# Binder design review: transcription-repair-coupling factor C-terminal domain

The target is a transcription-repair-coupling factor C-terminal domain-containing protein from Pseudomonadota.

Target sequence: MMEEQSGHIREVGFELYQHMLEEAVASLKAGDLDDAIEDQWSPQITLGLAVMIPESYVPDLQLRLTLYKRLSALEDATEIDEFGAELIDRFGPLPEEVDHLLKLVFVKQLCRRCNIAKVDAGPKGMVITLRNGTFPNPPGLIQYISDQGKLAKIRPDQKIVLIRDWPKPLQRLKGAAVALTQLAKLAEEDN

Starting minibinder: PPRRLSPEERDRLMVKLALLVFFGGLLPPGQFERMHREVAETMSQLSPEERRRIVRRVLGEDAQ

A model of the two together, with the target as the first chain:
Amino acid sequence: MMEEQSGHIREVGFELYQHMLEEAVASLKAGDLDDAIEDQWSPQITLGLAVMIPESYVPDLQLRLTLYKRLSALEDATEIDEFGAELIDRFGPLPEEVDHLLKLVFVKQLCRRCNIAKVDAGPKGMVITLRNGTFPNPPGLIQYISDQGKLAKIRPDQKIVLIRDWPKPLQRLKGAAVALTQLAKLAEEDN
Amino acid sequence: PPRRLSPEERDRLMVKLALLVFFGGLLPPGQFERMHREVAETMSQLSPEERRRIVRRVLGEDAQ
């Protein structure tokens, strides 16, 4: 049973895993699932960075669990900045792991604004998969790709490839944030 | 018989579950698979009541 569940999640991605977990939770309660259902899809983002709040920064387990939940629900740059300021005030200067986690949450929000289902970043750039193959502003996307010259292309399978030199994972995080910010602005320009 | 977890084992399980639920899409694929396997195996060994308690704690359902 567990092997089948594990292999199934690996093949079909985070969304199915999240639905399977939510189904198990729903069988345990009669309550509202609004928080989880509203966000039934979440982009998959592979940048090679660990996701953690160090025990040395927040030793109390219950508090750390609460912080993870709050972090996952942040929706825009203002909320992320305010959350970062709160952490600094309560626990001290941000460890690099937490700073990276805040940036990952920001990248997640950019992906949602662009209708991006998946980002795979590596040393040579990143591959973007649109949800349902749809970008909110198709003419803007085409212009962006054209303006990039040889540094961007659309593959035959309709995935978007950005060609960069990112040998280190932090460069991938920062570079993805820059590119996705540009795409998010384009996504929001269409009427 | 259902497995009993030490407090430390239960805490580690809850952190792993929280990461899978709230950040699964952000985890490196190898880390996701390893953590999922560990959580799934451990949860399968618990009583249904203990599984429900852990899930509620992580989701915040039992928090004051």

All structures and binding effects described here are computed predictions, not experimental measurements.

## 1. F23N/G24Q

F23N/G24Q is predicted to weaken binding, and the starting design remains the parent. In the binder's first helix, Phe23 sits among the target's Val51, Tyr68, Leu71, Ser72 and Leu101, while Gly24 has no consistent contact. The mutant cannot be placed reliably on the target. A small polar asparagine is probably a poor match for this mostly hydrophobic pocket, although replacing the glycine may also matter.

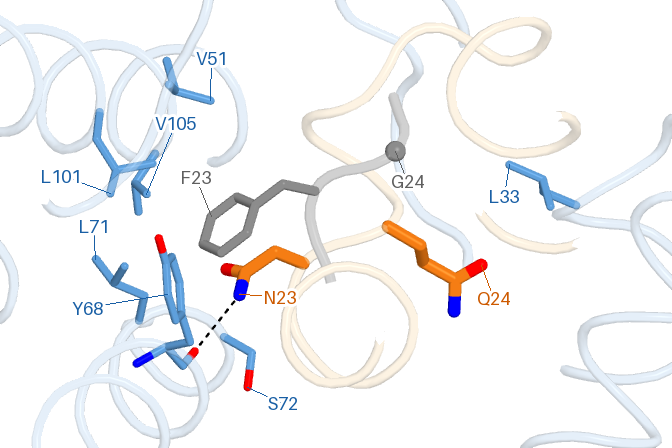
F23N/G24Q with target Val51, Tyr68, Leu71 and Leu101, showing old side chains in gray, new ones in orange and target residues in blue. Each close-up shows one of several predicted models, with close polar atoms joined by dashes; the description keeps to bonds found in a majority of the models.

## 2. F22Y/G25S

With F22Y/G25S, the design is predicted to bind more tightly and becomes the parent. The binder shifts on the target, but Tyr22 lies against target Lys69 and Ser72 as the phenylalanine did. Ser25 keeps the backbone-to-backbone hydrogen bond with target Ile45 and adds hydrogen bonds to target Ser42 and the backbone of Pro43. These may help, but the effects of the two first-helix mutations cannot be separated.

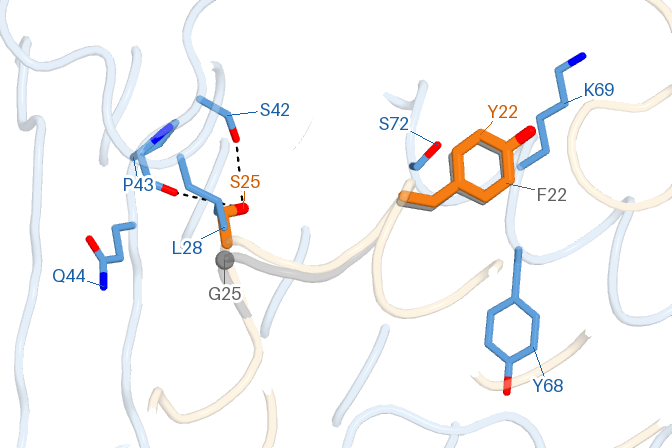
G25S and F22Y near target Ser42, Pro43, Lys69 and Ser72.

## 3. L17S/F23Y/P28S

L17S/F23Y/P28S is predicted to weaken binding greatly and is dropped. In the parent, first-helix Leu17 rests against target Tyr17, Phe23 fills the hydrophobic pocket, and loop residue Pro28 grazes target Thr46. The mutant has no dependable binding position. Burying a tyrosine hydroxyl in the pocket could be costly, as could trading a leucine or a rigid proline for serine.

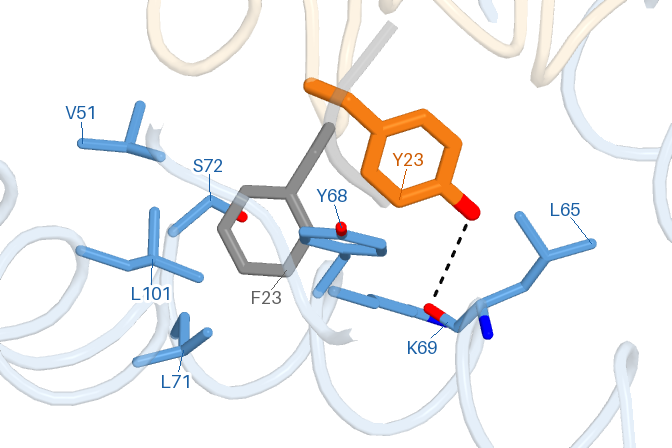
F23Y with target Val51, Tyr68, Leu71, Ser72 and Leu101.

## 4. L17T/P48D

The L17T/P48D design is predicted to bind much more weakly, so the parent stays. Binder Leu17 contacts target Tyr17, whereas Pro48, in the third helix, only brushes target Gly13. Again the model finds no reliable placement. Both designs with a small polar residue at position 17 fare badly, suggesting a need for hydrophobic bulk there, though each carries other mutations.

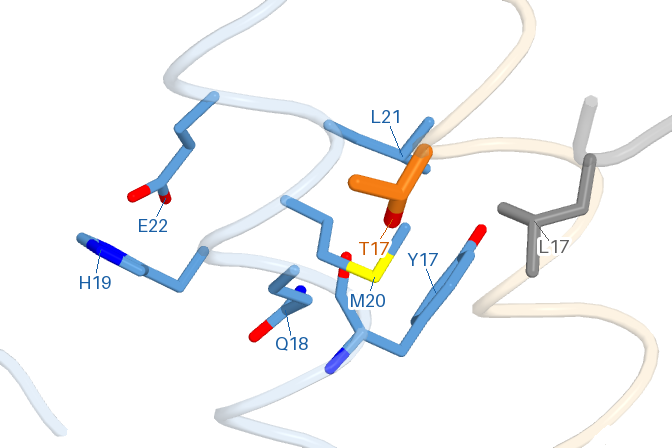
L17T near target Tyr17, Met20 and Leu21, with the variant laid onto the parent's pose.

## 5. A40I/R51Y

A40I/R51Y is set aside, with a large predicted weakening of binding. In the binder's second helix, Ala40 contacts target Tyr17 and hydrogen-bonds to it through its backbone; Ile40 meets target Gln18 and Leu21 instead. In the third helix, Arg51 lies against target Gly13 and Phe14, while Tyr51 moves to target Tyr17.

The binder shifts, and its Leu17, Val21 and Phe32 lose their contacts with target Tyr17, Met20 and Leu28, respectively. The bulkier replacements may keep it from seating along this target helix.

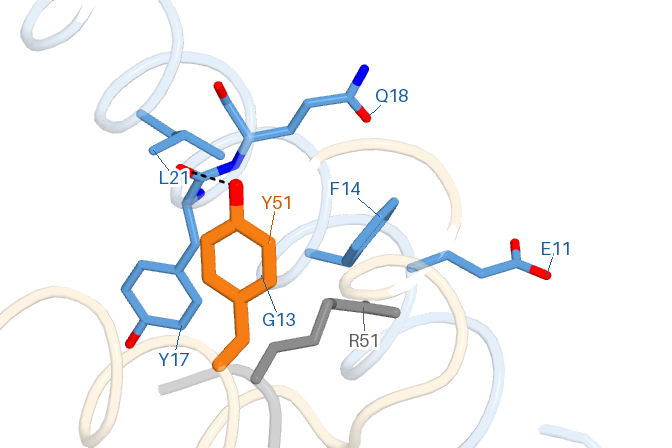
R51Y with target Gly13, Phe14 and Tyr17.

## 6. D11E/P48Y

Binding is predicted to be much weaker with D11E/P48Y, which is not kept. Like the aspartate before it, first-helix Glu11 touches target Leu61. Its longer side chain forms a salt bridge with target Arg64 but also approaches the like-charged Glu55. Tyr48 loses the proline's faint contact with target Gly13.

As the binder moves, its Leu19 and Phe23 leave target Val51, and its Val21 leaves target Met20. The salt bridge apparently cannot offset the repulsion and lost packing.

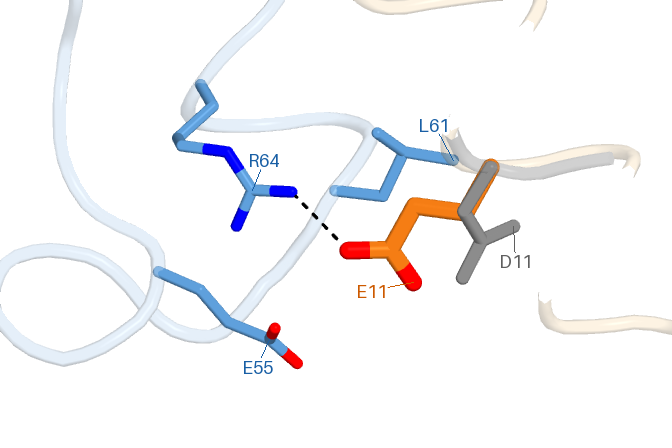
D11E with target Glu55, Leu61 and Arg64.

## 7. F23L

F23L is predicted to strengthen binding and is carried forward. Leu23 retains the pocket contacts with target Val51, Tyr68, Leu71 and Leu101, giving up only Ser72. Nearby, binder Ala18 gains contact with target Tyr68, Leu26 with target Lys108, and Pro28 with target Thr46.

As the only mutation, it accounts for the gain. Leucine keeps the pocket's occupant nonpolar, and its smaller size probably lets the neighboring residues settle closer.

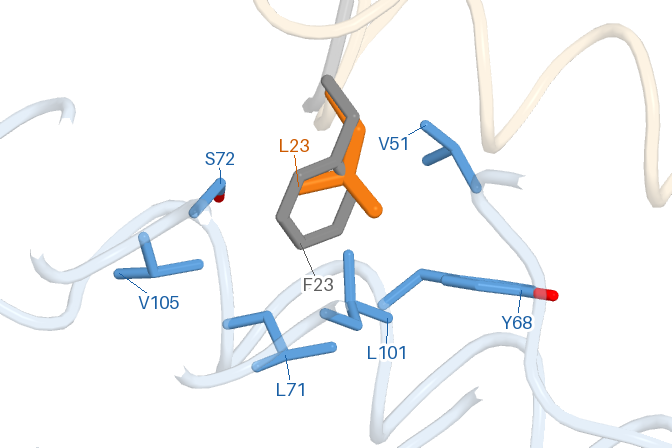
F23L with target Val51, Tyr68, Leu71, Ser72 and Leu101.

## 8. L19Y/L26F/V55I

L19Y/L26F/V55I leaves predicted binding essentially unchanged, and the parent is retained. Binder Tyr19 stays against target Tyr68 and replaces the leucine's packing against target Val51 with a hydrogen bond to its backbone. At the end of the first helix, Phe26 keeps target Ile45, Leu104 and Lys108 and also reaches Val51, Leu101 and Val105. Third-helix Ile55 touches target Gly13 and Tyr17, as valine did.

Binder Ser25 also gains target Lys108, but Leu23 loses target Leu71 and Leu101, and Ala18 loses target Tyr68. The larger rings seem to gain their contacts at their neighbors' expense.

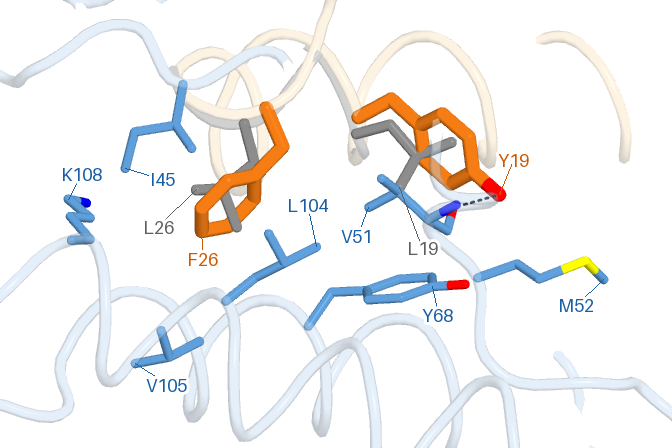
L26F and L19Y with target Ile45, Val51, Tyr68, Leu104 and Lys108.

## 9. Y22S/P29S

Y22S/P29S is predicted to weaken binding sharply and is discarded. Binder Tyr22 spans target Tyr68, Lys69 and Ser72, but serine reaches only Tyr68. In the second helix, Ser29 loses the proline's light contacts with target Gln44 and Thr46. Binder Leu23 regains target Ser72. Losing the broad aromatic surface at position 22 is the likelier cause, though the proline may contribute.

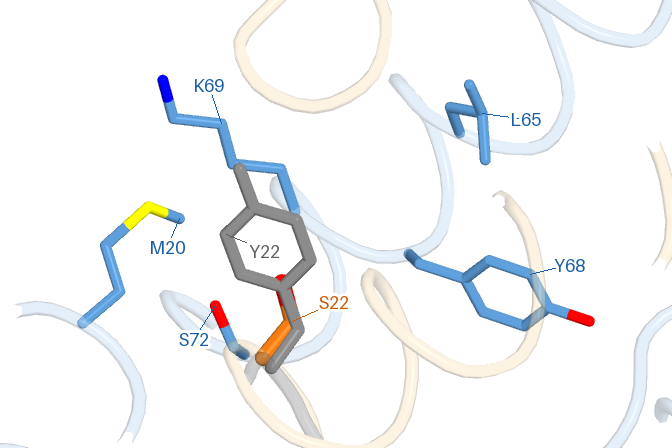
Y22S with target Tyr68, Lys69 and Ser72.

## 10. Y22R/R56Q/R57H

The Y22R/R56Q/R57H design is predicted to bind far more weakly and does not replace the parent. Arg22 covers the same target residues as tyrosine but brings positive charge close to target Lys69, a plausible penalty. In the third helix, Gln56 skims target Leu28, where arginine had no lasting contact. His57 keeps a side-chain hydrogen bond to target Gln62 but loses the one from its backbone.

The binder repositions: its Asp62 forms a salt bridge with target Lys69, and Leu23 touches target Ser72. However, its Met14, Ala18 and Leu23 lose target Leu61, Tyr68 and Leu71, respectively.

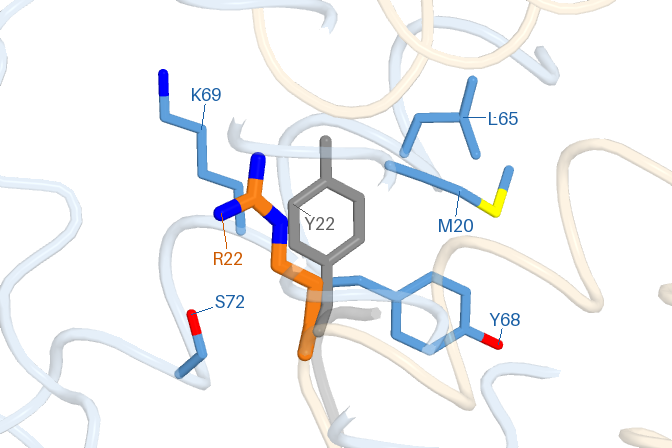
Y22R with target Tyr68, Lys69 and Ser72.

## 11. P29N

P29N makes little difference to predicted binding and is not adopted. Asn29 remains peripheral, adding faint contacts with target Arg10 and Lys118 to those with Gln44 and Thr46. The binder shifts so that its Leu20, Phe32 and His36 meet target Tyr17, Arg10 and Ile9, while its Met14, Ala18 and Pro28 leave target Leu61, Tyr68 and Thr46.

Proline is evidently not essential here, which points further toward position 22 as the problem in design 9.

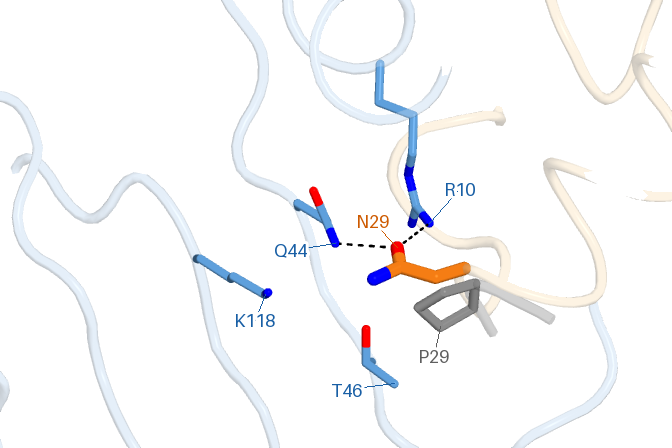
P29N with target Arg10, Gln44, Thr46 and Lys118.

## 12. L26V

On its own, L26V is predicted to weaken binding greatly, and the leucine stays. Val26 keeps target Ile45 and Leu104 and picks up Val51, but no longer reaches Lys108. Binder Leu19 loses target Val51, Pro28 loses target Thr46, and binder Arg52 comes close to the like-charged target Arg10.

Valine may be too short for this site, and its branching near the backbone is less suited to a helix. The tolerance of phenylalanine in design 8 is consistent with both explanations.

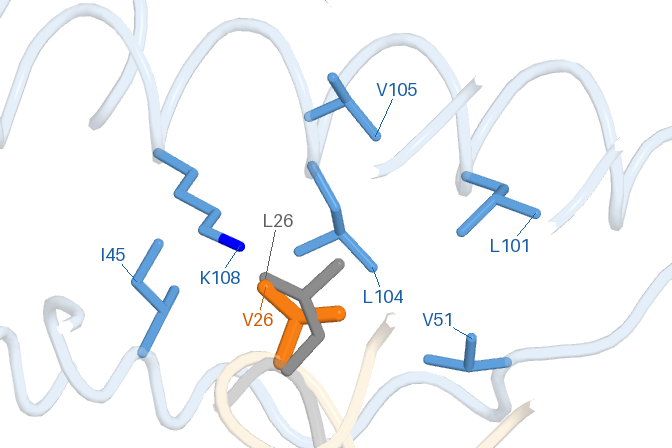
L26V with target Ile45, Val51, Leu104 and Lys108.

## 13. E8R/V21Y/S25G

E8R/V21Y/S25G is predicted to bind more tightly and becomes the new parent. All three mutations lie in the first helix. Arg8 lightly touches the oppositely charged target Glu55, where glutamate had no stable contact. Tyr21 preserves valine's contact with target Met20 and adds a hydrogen bond to target Glu23. Restoring Gly25 removes the hydrogen bond to target Ser42 but keeps the backbone pairing with Ile45.

Binder Leu17 trades target Tyr17 for Met20, Leu23 gains target Ser72, and Val39 gains target Leu21. Binder Ala18 and Leu19 lose target Tyr68 and Val51. Tyr21 offers a plausible explanation, though no mutation is isolated, and the serine hydroxyl appears dispensable.

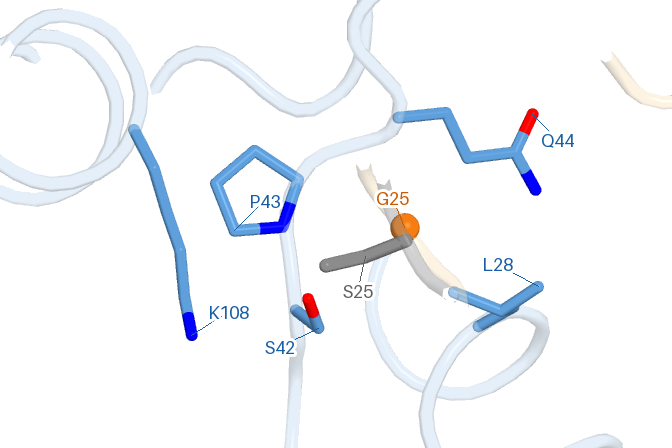
S25G with target Ser42, Pro43 and Gln44.

## 14. V15Y/A40F

A large predicted loss of binding rules out V15Y/A40F. First-helix Val15 lightly touches target Leu61, Arg64, Leu65 and Tyr68, whereas Tyr15 rests against Tyr68 alone. Ala40 grazes target Tyr17 and Leu21, and Phe40 only Tyr17.

In the second helix, binder Phe32 and Val39 lose target Ala24 and Leu21. As in design 5, a larger residue at position 40 may push this helix away, although Tyr15 could share the blame.

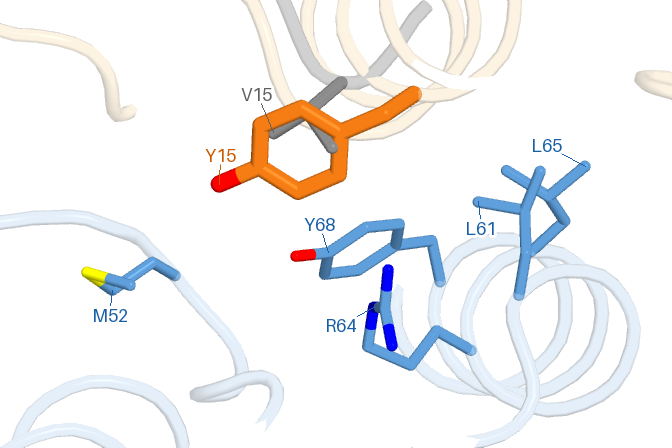
V15Y with target Leu61, Arg64, Leu65 and Tyr68.

## 15. D11E/L20Y/Y22F

D11E/L20Y/Y22F is predicted to bind much more weakly and is left behind. Glu11 again contacts target Leu61 and pairs with Arg64 while nearing Glu55. Binder Leu20 skims target Leu21 and Ala24, but Tyr20 only Leu21. Phe22 keeps the tyrosine's contacts with target Tyr68, Lys69 and Ser72.

The binder shifts, its Leu19 regaining target Val51 and its Ala63 backbone hydrogen-bonding to target Thr66. Meanwhile, binder Leu17 and Tyr21 both lose target Met20, and Leu17 also loses target Leu21. That lost packing may explain the decline, but the contacts do not show which mutation causes it.

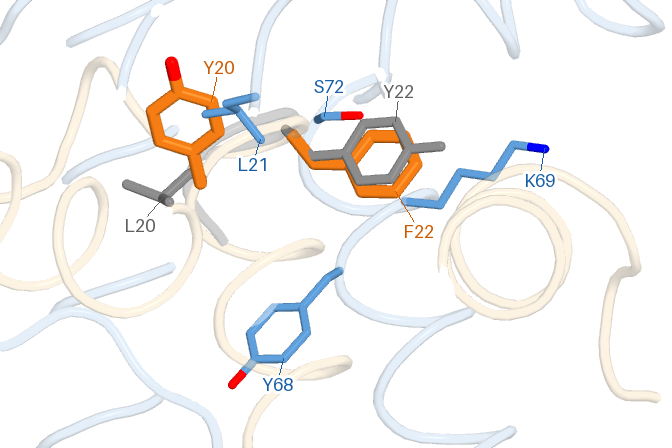
Y22F and L20Y with target Leu21, Tyr68, Lys69 and Ser72, the parent binder laid onto the new pose.

## 16. R57K

With R57K, predicted binding is about the same, so the parent stands. Third-helix Lys57 keeps the backbone hydrogen bond to target Gln62 but loses the one made by arginine's side chain. Binder Met14 and Leu26 also lose contact with target Leu61 and Val51. The side-chain hydrogen bond seems to contribute little.

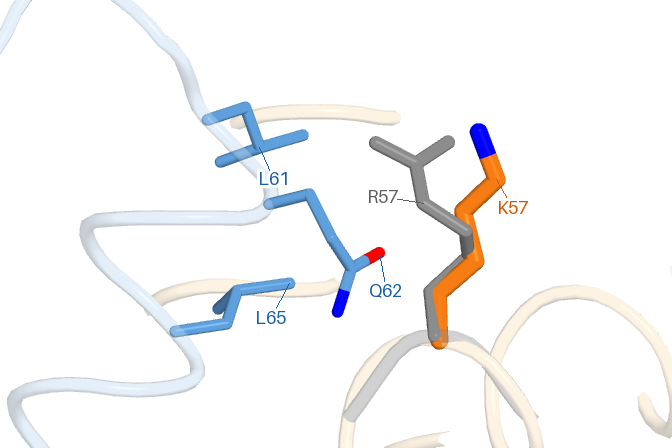
R57K with target Leu61, Gln62 and Leu65.

## Final design and what the target favors

Design 13 is the best overall. It carries E8R/V21Y/F22Y/F23L relative to the start and is predicted to bind far more tightly, through a confidently modelled interface.

Final sequence: PPRRLSPRERDRLMVKLALLYYLGGLLPPGQFERMHREVAETMSQLSPEERRRIVRRVLGEDAQ

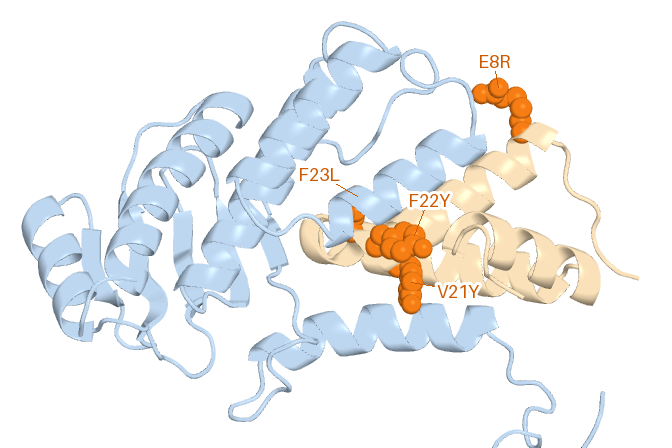
The final complex, with the target in pale blue, the binder in pale orange and side chains that differ from the start as orange spheres.

The predictions favor a hydrophobic cluster at the end of the binder's first helix, and single mutations give the firmest evidence here. Position 23 prefers leucine to phenylalanine in the pocket lined by target Val51, Tyr68 and Leu71. Position 26 needs a hydrophobic side chain longer than valine against target Ile45 and Leu104. Combined mutations suggest an aromatic ring at 22, with tyrosine best supported, across target Tyr68, Lys69 and Ser72. Position 25 pairs its backbone with target Ile45 as either glycine or serine.

A second modelled surface follows the target helix from Leu16 to Leu28. Binder Leu17, Phe32, His36, Val39, Met43, Val55 and Leu59 cover it, Tyr21 hydrogen-bonds to target Glu23, and Arg51 forms a salt bridge with target Glu15. Toward the other edge, binder Asp11 and Met14 meet target Leu61, and the backbones of residues 57 and 59 hydrogen-bond to target Gln62 and Lys69. Asparagine at 29 and lysine at 57 are tolerated.

The predictions argue against valine at 26. Less certainly, because these changes came with others, they disfavor polar groups at 17 or 23, serine or arginine at 22, glutamate at 11, and added bulk at 15, 20 or 40. A new salt bridge or hydrogen bond is not expected to rescue a design that disturbs its hydrophobic packing.